Reshaping a nanobody against a Methanobrevibacter HEPN domain protein

A phenylalanine, set where a helix gives way to a loop, offered a distinctive aromatic landmark on this HEPN domain protein from Methanobrevibacter. Beside it lay a second helix bearing small, aliphatic and polar side chains, and a nanobody was modelled across both. All structures and changes in binding described here were computed, not measured.

Target sequence: MGFDWNKFYDVGIFLLDYSDKEEYQRSGIGRLYYACFGESRLYYEKAFLSVLPSKDSHSILIATLENSIYEEEQELGEYLHKLRNSRNRADYGVKLKRYDVNNSRNNAKLILKLLDEFYRNPVRPI

Starting nanobody: EVQLVESGGGLVQAGGSLRLSCAASGSISSAFQSGWYRQAPGKQRVVVASIRLGDIKEYSNSVKGRFTISRDNAKNTVYLQMNSLKPEDTAVYYCWLFTLSGEKYWGQGTQVTVSS

Predicted structure:
């Protein structure tokens, strides 16, 4: 088994709770995103029976999910897209907006909850 | 900039057929995925068909067995063959495409109207 991307979620939450200083908040959002991206990629590889291209994999994953024939995957893609936008601001933005921090917590939790639900109740037929 | 232009829509009787075309201004041979969604007035959009790299095709349950997606790389065109049309298929049909570089493109839509 490979790395457990849920451990990045734990690190992300730790960083957000450890300090209100921007460097911890920005880093926490980054870990939350990579946890959700990693778990969503694992879902994609199993559900779509294919491997993401190595280049632009973040954009391709999100676009593929957002344009799925299954509404459940569309919802996952939409939340992953929102979380990526918050990560982009945290990594590259001059200002970190307060709603980026709050939305990142909520969106990461929802993404991982959706993926857990997909595990228990598969979206795609066998 | 790649542009997508849909054509082939129109008015047709129930049970009839239409073929939608989505012509791209550039090569589609490296497209990762393309597809069609439809939207009827006052309703949410519905993705009806997609085709991924490797000719992997997927269809919504509402059109499976009746619609066929395909592509012709030489003509840079994606097709949606629609057979056994029903009034419920009435909608504006939009094609979309995204490339291996992650660039996304959408068409302006073509109206399909199926009368009973």
């Amino acid at each position: 088994m490979g790395f457990d991307w849920n451990k990045f979620y734990d690190v992300g939450i730790f960083l957000l709770d450890y300090s209100d200083k921007e460097e911890y908040q920005r880093s926490g959002i980054g870990r939350l995103y990579y946890a959700c991206f990693g778990e969503s990629r694992l879902y994609y590889e199993k559900a779509f029976l294919s491997v993401l291209p190595s280049k632009d994999s973040h954009s391709i994953l999100i676009a593929t999910l957002e344009n799925s024939i299954y509404e459940e995957e569309q919802e996952l893609g939409e939340y992953l897209h929102k979380l990526r936008n918050s990560r982009n601001r945290a990594d590259y933005g001059v200002k970190l907006k307060r709603y980026d921090v709050n939305n990142s917590r909520n969106n990461a939790k929802l993404i991982l909850k959706l993926l857990d639900e997909f595990y228990r109740n598969p979206v795609r037929p066998i | 900039e790649v542009q997508l232009v849909e054509s082939g829509g129109g008015l047709v009787q129930a049970g009839g057929s239409l073929r939608l075309s989505c012509a791209a201004s550039g090569s589609i041979s490296s497209a990762f995925q393309s597809g069609w969604y439809r939207q009827a007035p006052g309703k949410q959009r519905v993705v009806v068909a997609s085709i991924r790299l490797g000719d992997i095709k997927e269809y919504s349950n509402s059109v499976k067995g009746r619609f066929t997606i395909s592509r012709d790389n030489a003509k840079n065109t994606v097709y949606l063959q629609m057979n056994s049309l029903k009034p419920e298929d009435t909608a504006v049909y939009y094609c979309w495409l995204f490339t291996l570089s992650g660039e996304k493109y959408w068409g302006q839509g073509t109206q399909v109207t199926v009368s009973s």

Residues are numbered sequentially along each chain, without an antibody numbering scheme. At the outset, the binder's CDR1 laid Phe32 against target Pro53 and Ile60. From CDR2, Arg52 rested on target Phe48 and hydrogen-bonded to its backbone, while Glu58 formed a salt bridge with target Arg124. Framework Val47 covered the target's Asn67, Ser68 and Ile69. From CDR3, Trp96 met target Asn67, Phe98 spanned target Ile60, Ala63 and Thr64, Leu100 touched target Pro53, and Lys104 lay over target Ala63 to pair with target Glu66.

Every swap was made in the binder, and each mutant was compared with the reference, the best design up to that point.

F98V, L100P and S101Y, placed together in the starting design, seemed highly unfavorable to predicted binding. The mutant could not be positioned reliably, so its contacts were unknown. Valine may have been too short to replace Phe98 along the target helix, proline may have bent CDR3 away from target Pro53, or tyrosine may have crowded target Asp56, which Ser101 had only grazed.

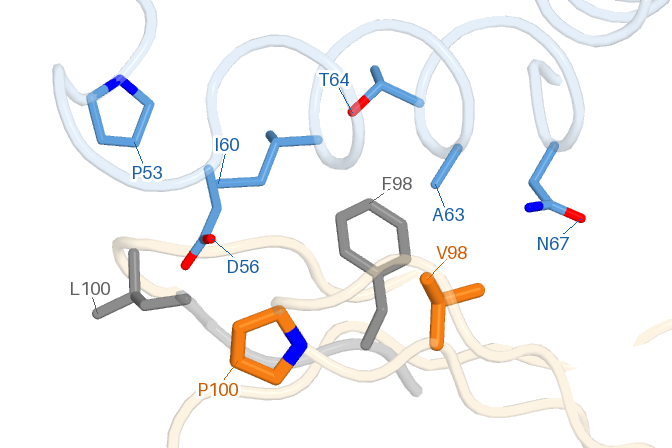
F98V and L100P near target Pro53, Ile60, Ala63 and Thr64, with old side chains gray, new ones orange and target residues blue. These views use one predicted model apiece and draw its polar contacts as dashes; some don't hold up in repeat predictions, and the text doesn't count them.

As for Q33W, E58D and F98L, the binder ended up with much worse predicted binding. No dependable pose emerged. Aspartate kept the charge of Glu58 but perhaps lacked the reach to target Arg124, and tryptophan put a large ring where Gln33 had just brushed target Thr64. Their effects could not be separated from that of leucine at 98.

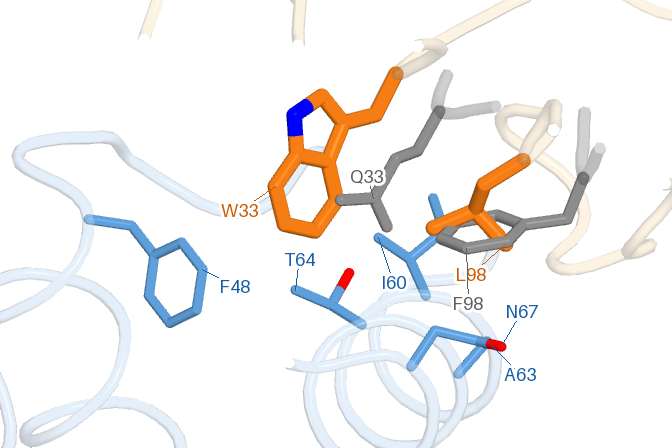
F98L and Q33W beside target Phe48, Ile60, Ala63 and Thr64.

By the model's reckoning, the R52K and F98I mutant bound about as well as the reference. Lys52 still leaned on target Phe48 but lost the backbone hydrogen bond. Ile98 kept target Ala63 and reached Asn67, giving up Ile60 and Thr64. Neither that bond nor an aromatic ring at 98 appeared indispensable, although the reference stayed unchanged.

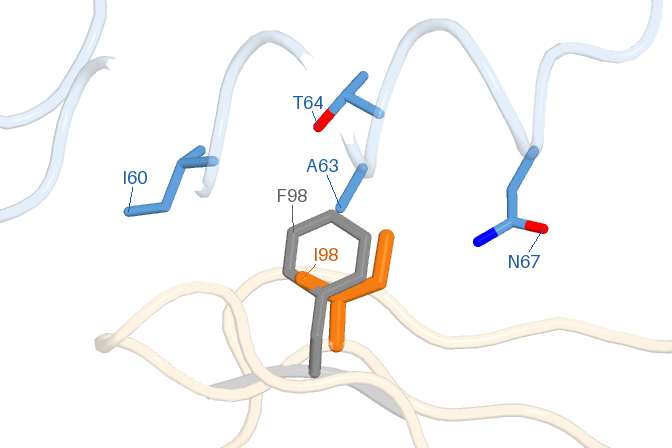
F98I with target Ile60, Ala63, Thr64 and Asn67.

F32V and W96Y, when compared with the reference, produced far looser predicted binding. The model did not settle on a complex. Both swaps shrank side chains that touched the target, Phe32 at Pro53 and Ile60, and Trp96 at Asn67, so lost surface coverage was a plausible cause.

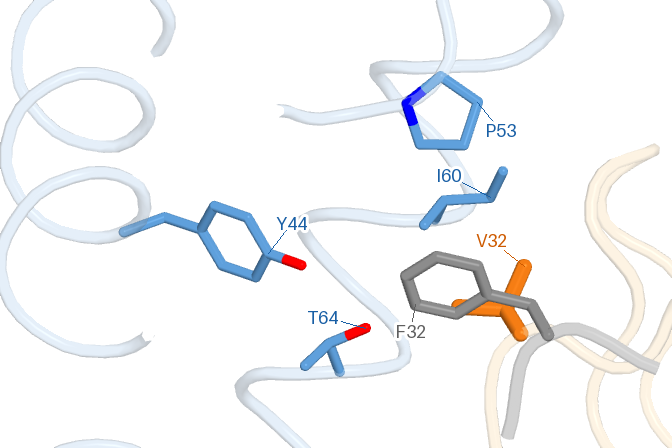
F32V, overlaid on the reference pose, near target Tyr44, Pro53 and Ile60.

The next mutant carried R52Y and F98S, and its predicted affinity roughly matched the reference. The binder shifted, however. Tyr52 lay against target Phe48, Thr64 and Asn67, hydrogen-bonding to the Asn67 backbone instead of that of Phe48. Ser98 bonded to target Asn67, binder Gln33 bonded to target Thr64 and Asn67, and binder Ile56 met target Ser50. Meanwhile, binder Phe32 left target Pro53 and Ile60, and Val47 left target Ser68. New polar contacts apparently offset the lost packing, and the swaps were not kept.

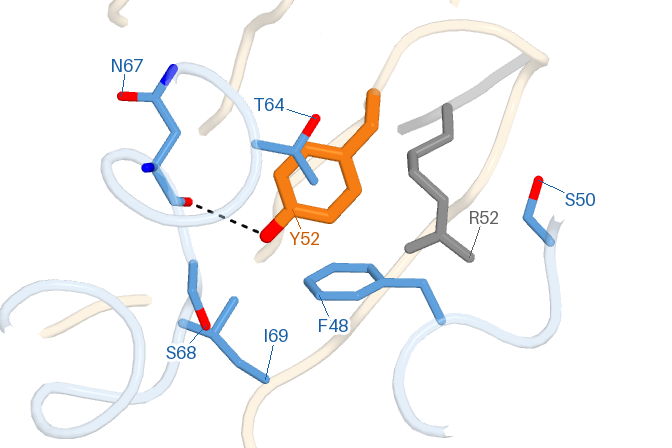
R52Y among target Phe48, Ser50, Thr64 and Asn67.

It seemed that Y59L and G102E were strongly unfavorable to predicted binding. No trustworthy pose was found. Binder Tyr59 had only skimmed target Ile69, and Gly102 had skimmed target Asp56 and Ser59. Glutamate might have brought unwelcome bulk and like charge near Asp56, while losing the tyrosine might have unsettled the nanobody itself.

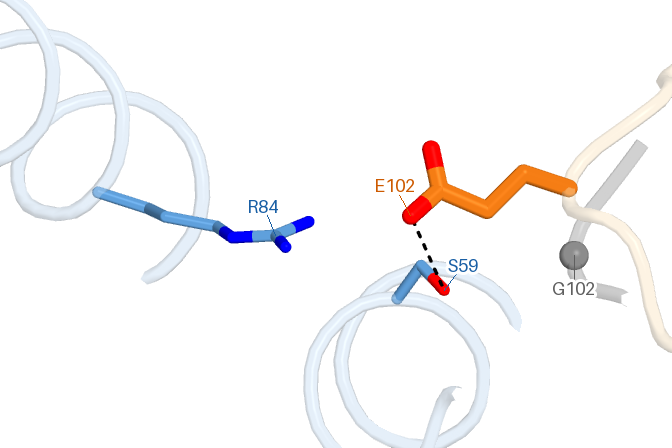
G102E near target Ser59 and Arg84.

With F32Y and F98L, the binder ended up binding far better in the prediction. Tyr32 preserved the packing on target Pro53 and Ile60 and added a hydrogen bond to target Tyr44. Leu98 held target Ile60 and Ala63 but released Thr64, and binder Arg52 gained a hydrogen bond to target Ser50. Tyrosine plausibly suited a hydrophobic patch with a polar partner at its edge, though neither swap was tested alone. Leucine at 98 was evidently tolerable here, which cast suspicion on its earlier companions, Q33W and E58D. This mutant became the reference.

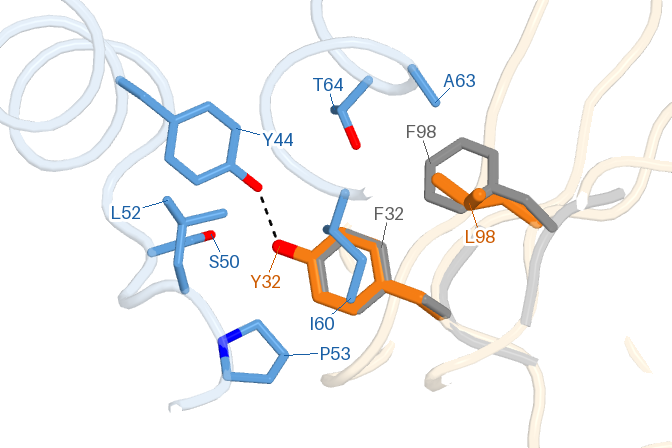
F32Y and F98L with target Tyr44, Pro53, Ile60 and Ala63.

According to the model, the Y32D and W96A mutant was a much weaker binder than the new reference. Its placement was uncertain. Aspartate offered a charge in place of the ring that had covered target Pro53 and Ile60 and bonded to Tyr44, and alanine removed most of the side chain facing target Asn67. As before, shrinking both aromatics together left their separate importance unresolved.

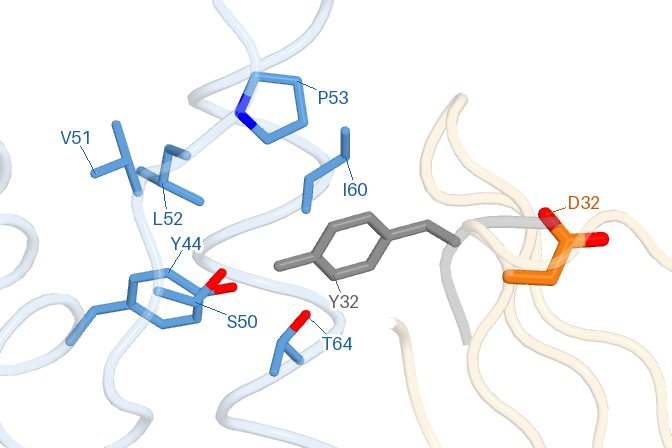
Y32D beside target Tyr44, Pro53 and Ile60.

S34T, L98I and S101R, set against the reference, produced tighter predicted binding. Arg101 lay against target Asp56, which serine had hardly reached. A positive side chain could suit that acidic neighbor, although no salt bridge was seen. Ile98 retained target Ala63 but lost Ile60, and Thr34, like the serine before it, made no lasting contact. All three swaps were carried forward, with the credit undivided.

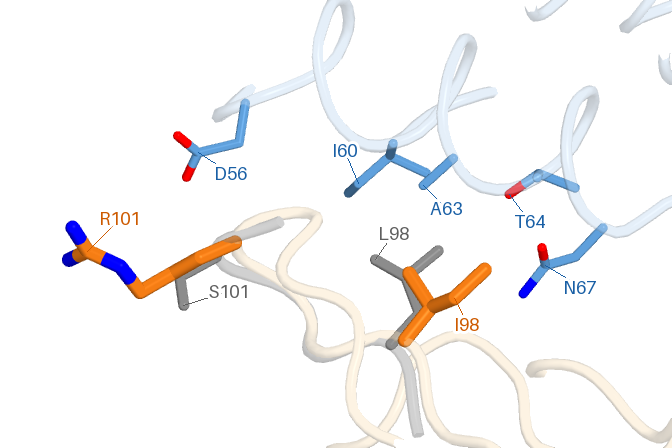
L98I and S101R near target Asp56, Ile60 and Ala63.

Another mutant combined Q33E, R52Q and R101M, and its predicted affinity fell far below the reference. It gave no reliable pose. The swaps removed the arginine that engaged target Phe48 and Ser50, removed the one beside target Asp56, and placed an acid near target Thr64. Each made the binder more negative, which may have been a poor match for a site containing Asp56 and Glu66.

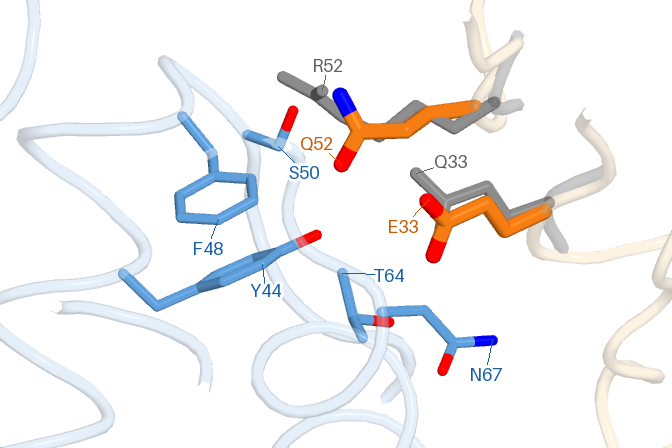
R52Q and Q33E, overlaid on the reference pose, near target Phe48, Ser50 and Thr64.

Y32F, R52A and R101T, when placed in the reference, appeared very unfavorable to predicted binding. Phe32 still covered target Pro53 and Ile60 but could not hydrogen-bond to Tyr44. Ala52 lost all steady contact, including the bonds to target Phe48 and Ser50. Since Thr101 still rested on target Asp56, the losses at 32 and 52 were the likelier explanation.

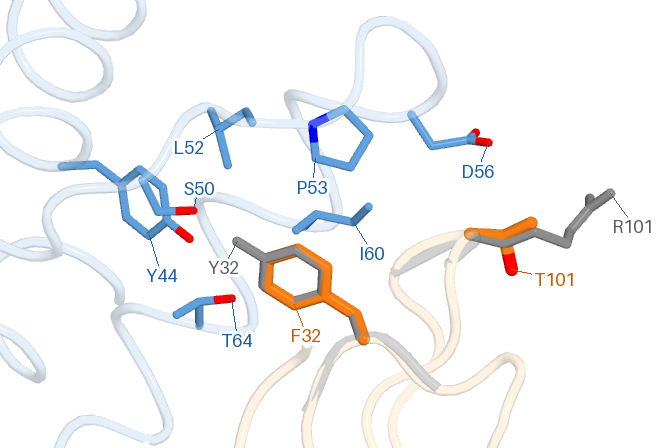
Y32F and R101T with target Tyr44, Pro53, Asp56 and Ile60.

As for R101S and G102A, the binder was predicted to end up binding worse. Ser101 barely reached target Asp56, where arginine had packed. Ala102 pressed on target Ser59, which glycine had only brushed, and binder Arg45 gained a hydrogen bond to target Asn67. These additions apparently failed to make up for the shorter side chain at 101, or for any strain from replacing a flexible glycine.

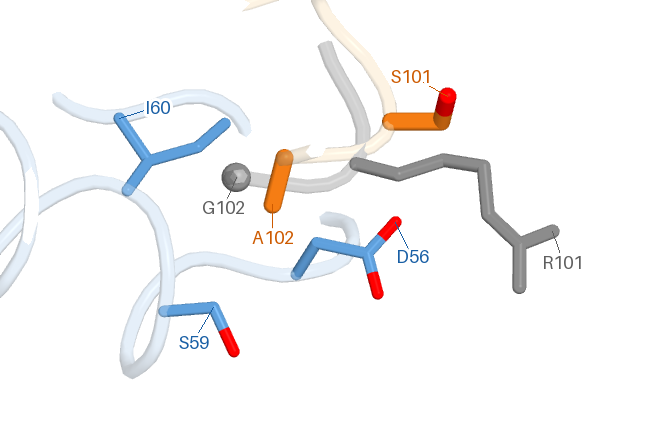
G102A and R101S beside target Asp56, Ser59 and Ile60.

By the model's reckoning, the Q33S and K57T mutant was a stronger binder than the reference. Ser33 gave up the faint touch of glutamine on target Thr64, and position 57 made no steady contact as lysine or threonine. The contacts did not explain the gain. Both swaps passed into the reference.

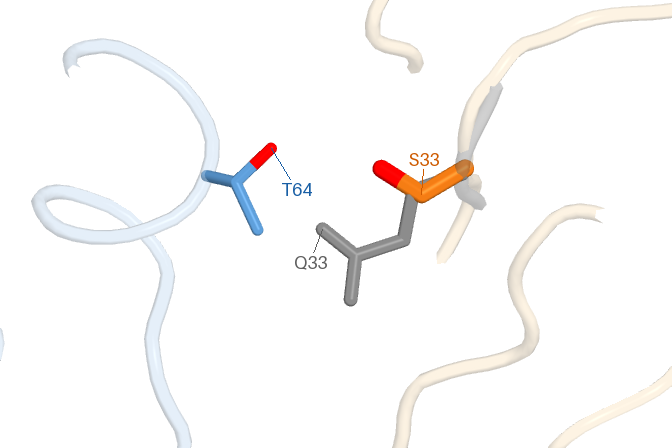
Q33S near target Thr64.

Y59W and I98Y, compared with that reference, produced much looser predicted binding. The mutant could not be docked with confidence. Ile98 had by then settled against target Ala63 and Asn67, and tyrosine may have fitted poorly there. Yet phenylalanine had been accommodated at the start, so size alone was a doubtful explanation, and the larger tryptophan near target Ile69 was also suspect.

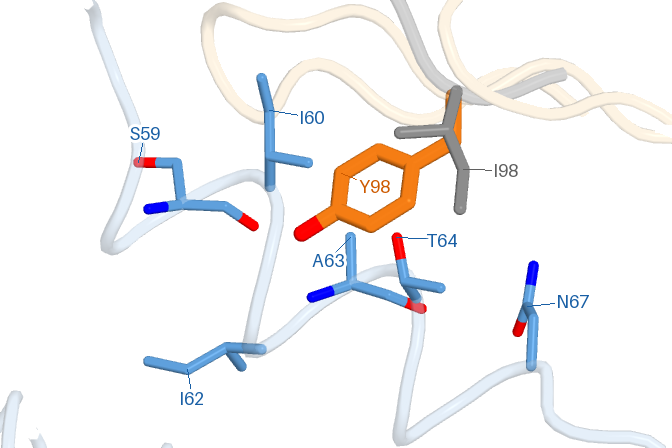
I98Y, overlaid on the reference pose, near target Ile60, Ala63, Thr64 and Asn67.

A further mutant carried T34L and R101K, and its predicted affinity was about level with the reference. Position 34 still had no steady target contact. Lys101 packed on target Asp56, whereas Arg101 in this reference only grazed Asp56, Ser59 and Ile60. Either long, basic side chain seemed acceptable, and the reference was retained.

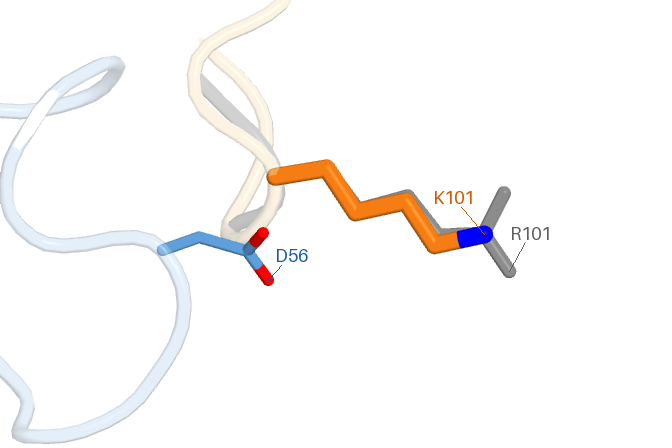
R101K beside target Asp56.

The best design overall carried F32Y, Q33S, S34T, K57T, F98I and S101R. It was predicted to bind far better than the starting nanobody, with a confidently modelled interface.

Final nanobody: EVQLVESGGGLVQAGGSLRLSCAASGSISSAYSTGWYRQAPGKQRVVVASIRLGDITEYSNSVKGRFTISRDNAKNTVYLQMNSLKPEDTAVYYCWLITLRGEKYWGQGTQVTVSS

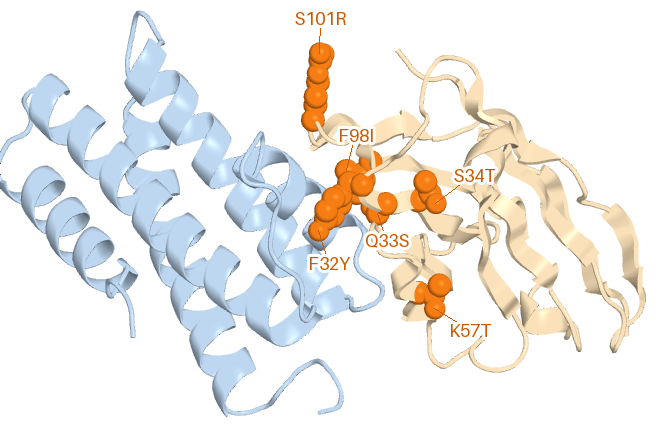
The final complex, with the target pale blue, the binder pale orange and the side chains that differ from the start shown as orange spheres.

For this target, the predictions favored tyrosine at binder position 32, its ring on target Pro53, Ile60 and Thr64 and its hydroxyl available to Tyr44. They favored a long side chain at 52 against target Phe48, with arginine also bonding to that backbone and to Ser50. Along the second helix, a medium aliphatic residue at 98 suited target Ala63, while binder Trp96 and Val47 covered the region around Asn67. Binder Glu58 and Lys104 supplied complementary charges for target Arg124 and Glu66, with Lys104 also bonding to Asn67. A long basic residue at 101 and a small one at 33 accompanied gains, though their roles were less clear.

The predictions disfavored mutants that shrank the aromatics at 32 and 96, put alanine or glutamine at 52, shortened Glu58, or replaced Tyr59 or Gly102. Because these swaps always came in combination, each is a caution rather than an isolated effect.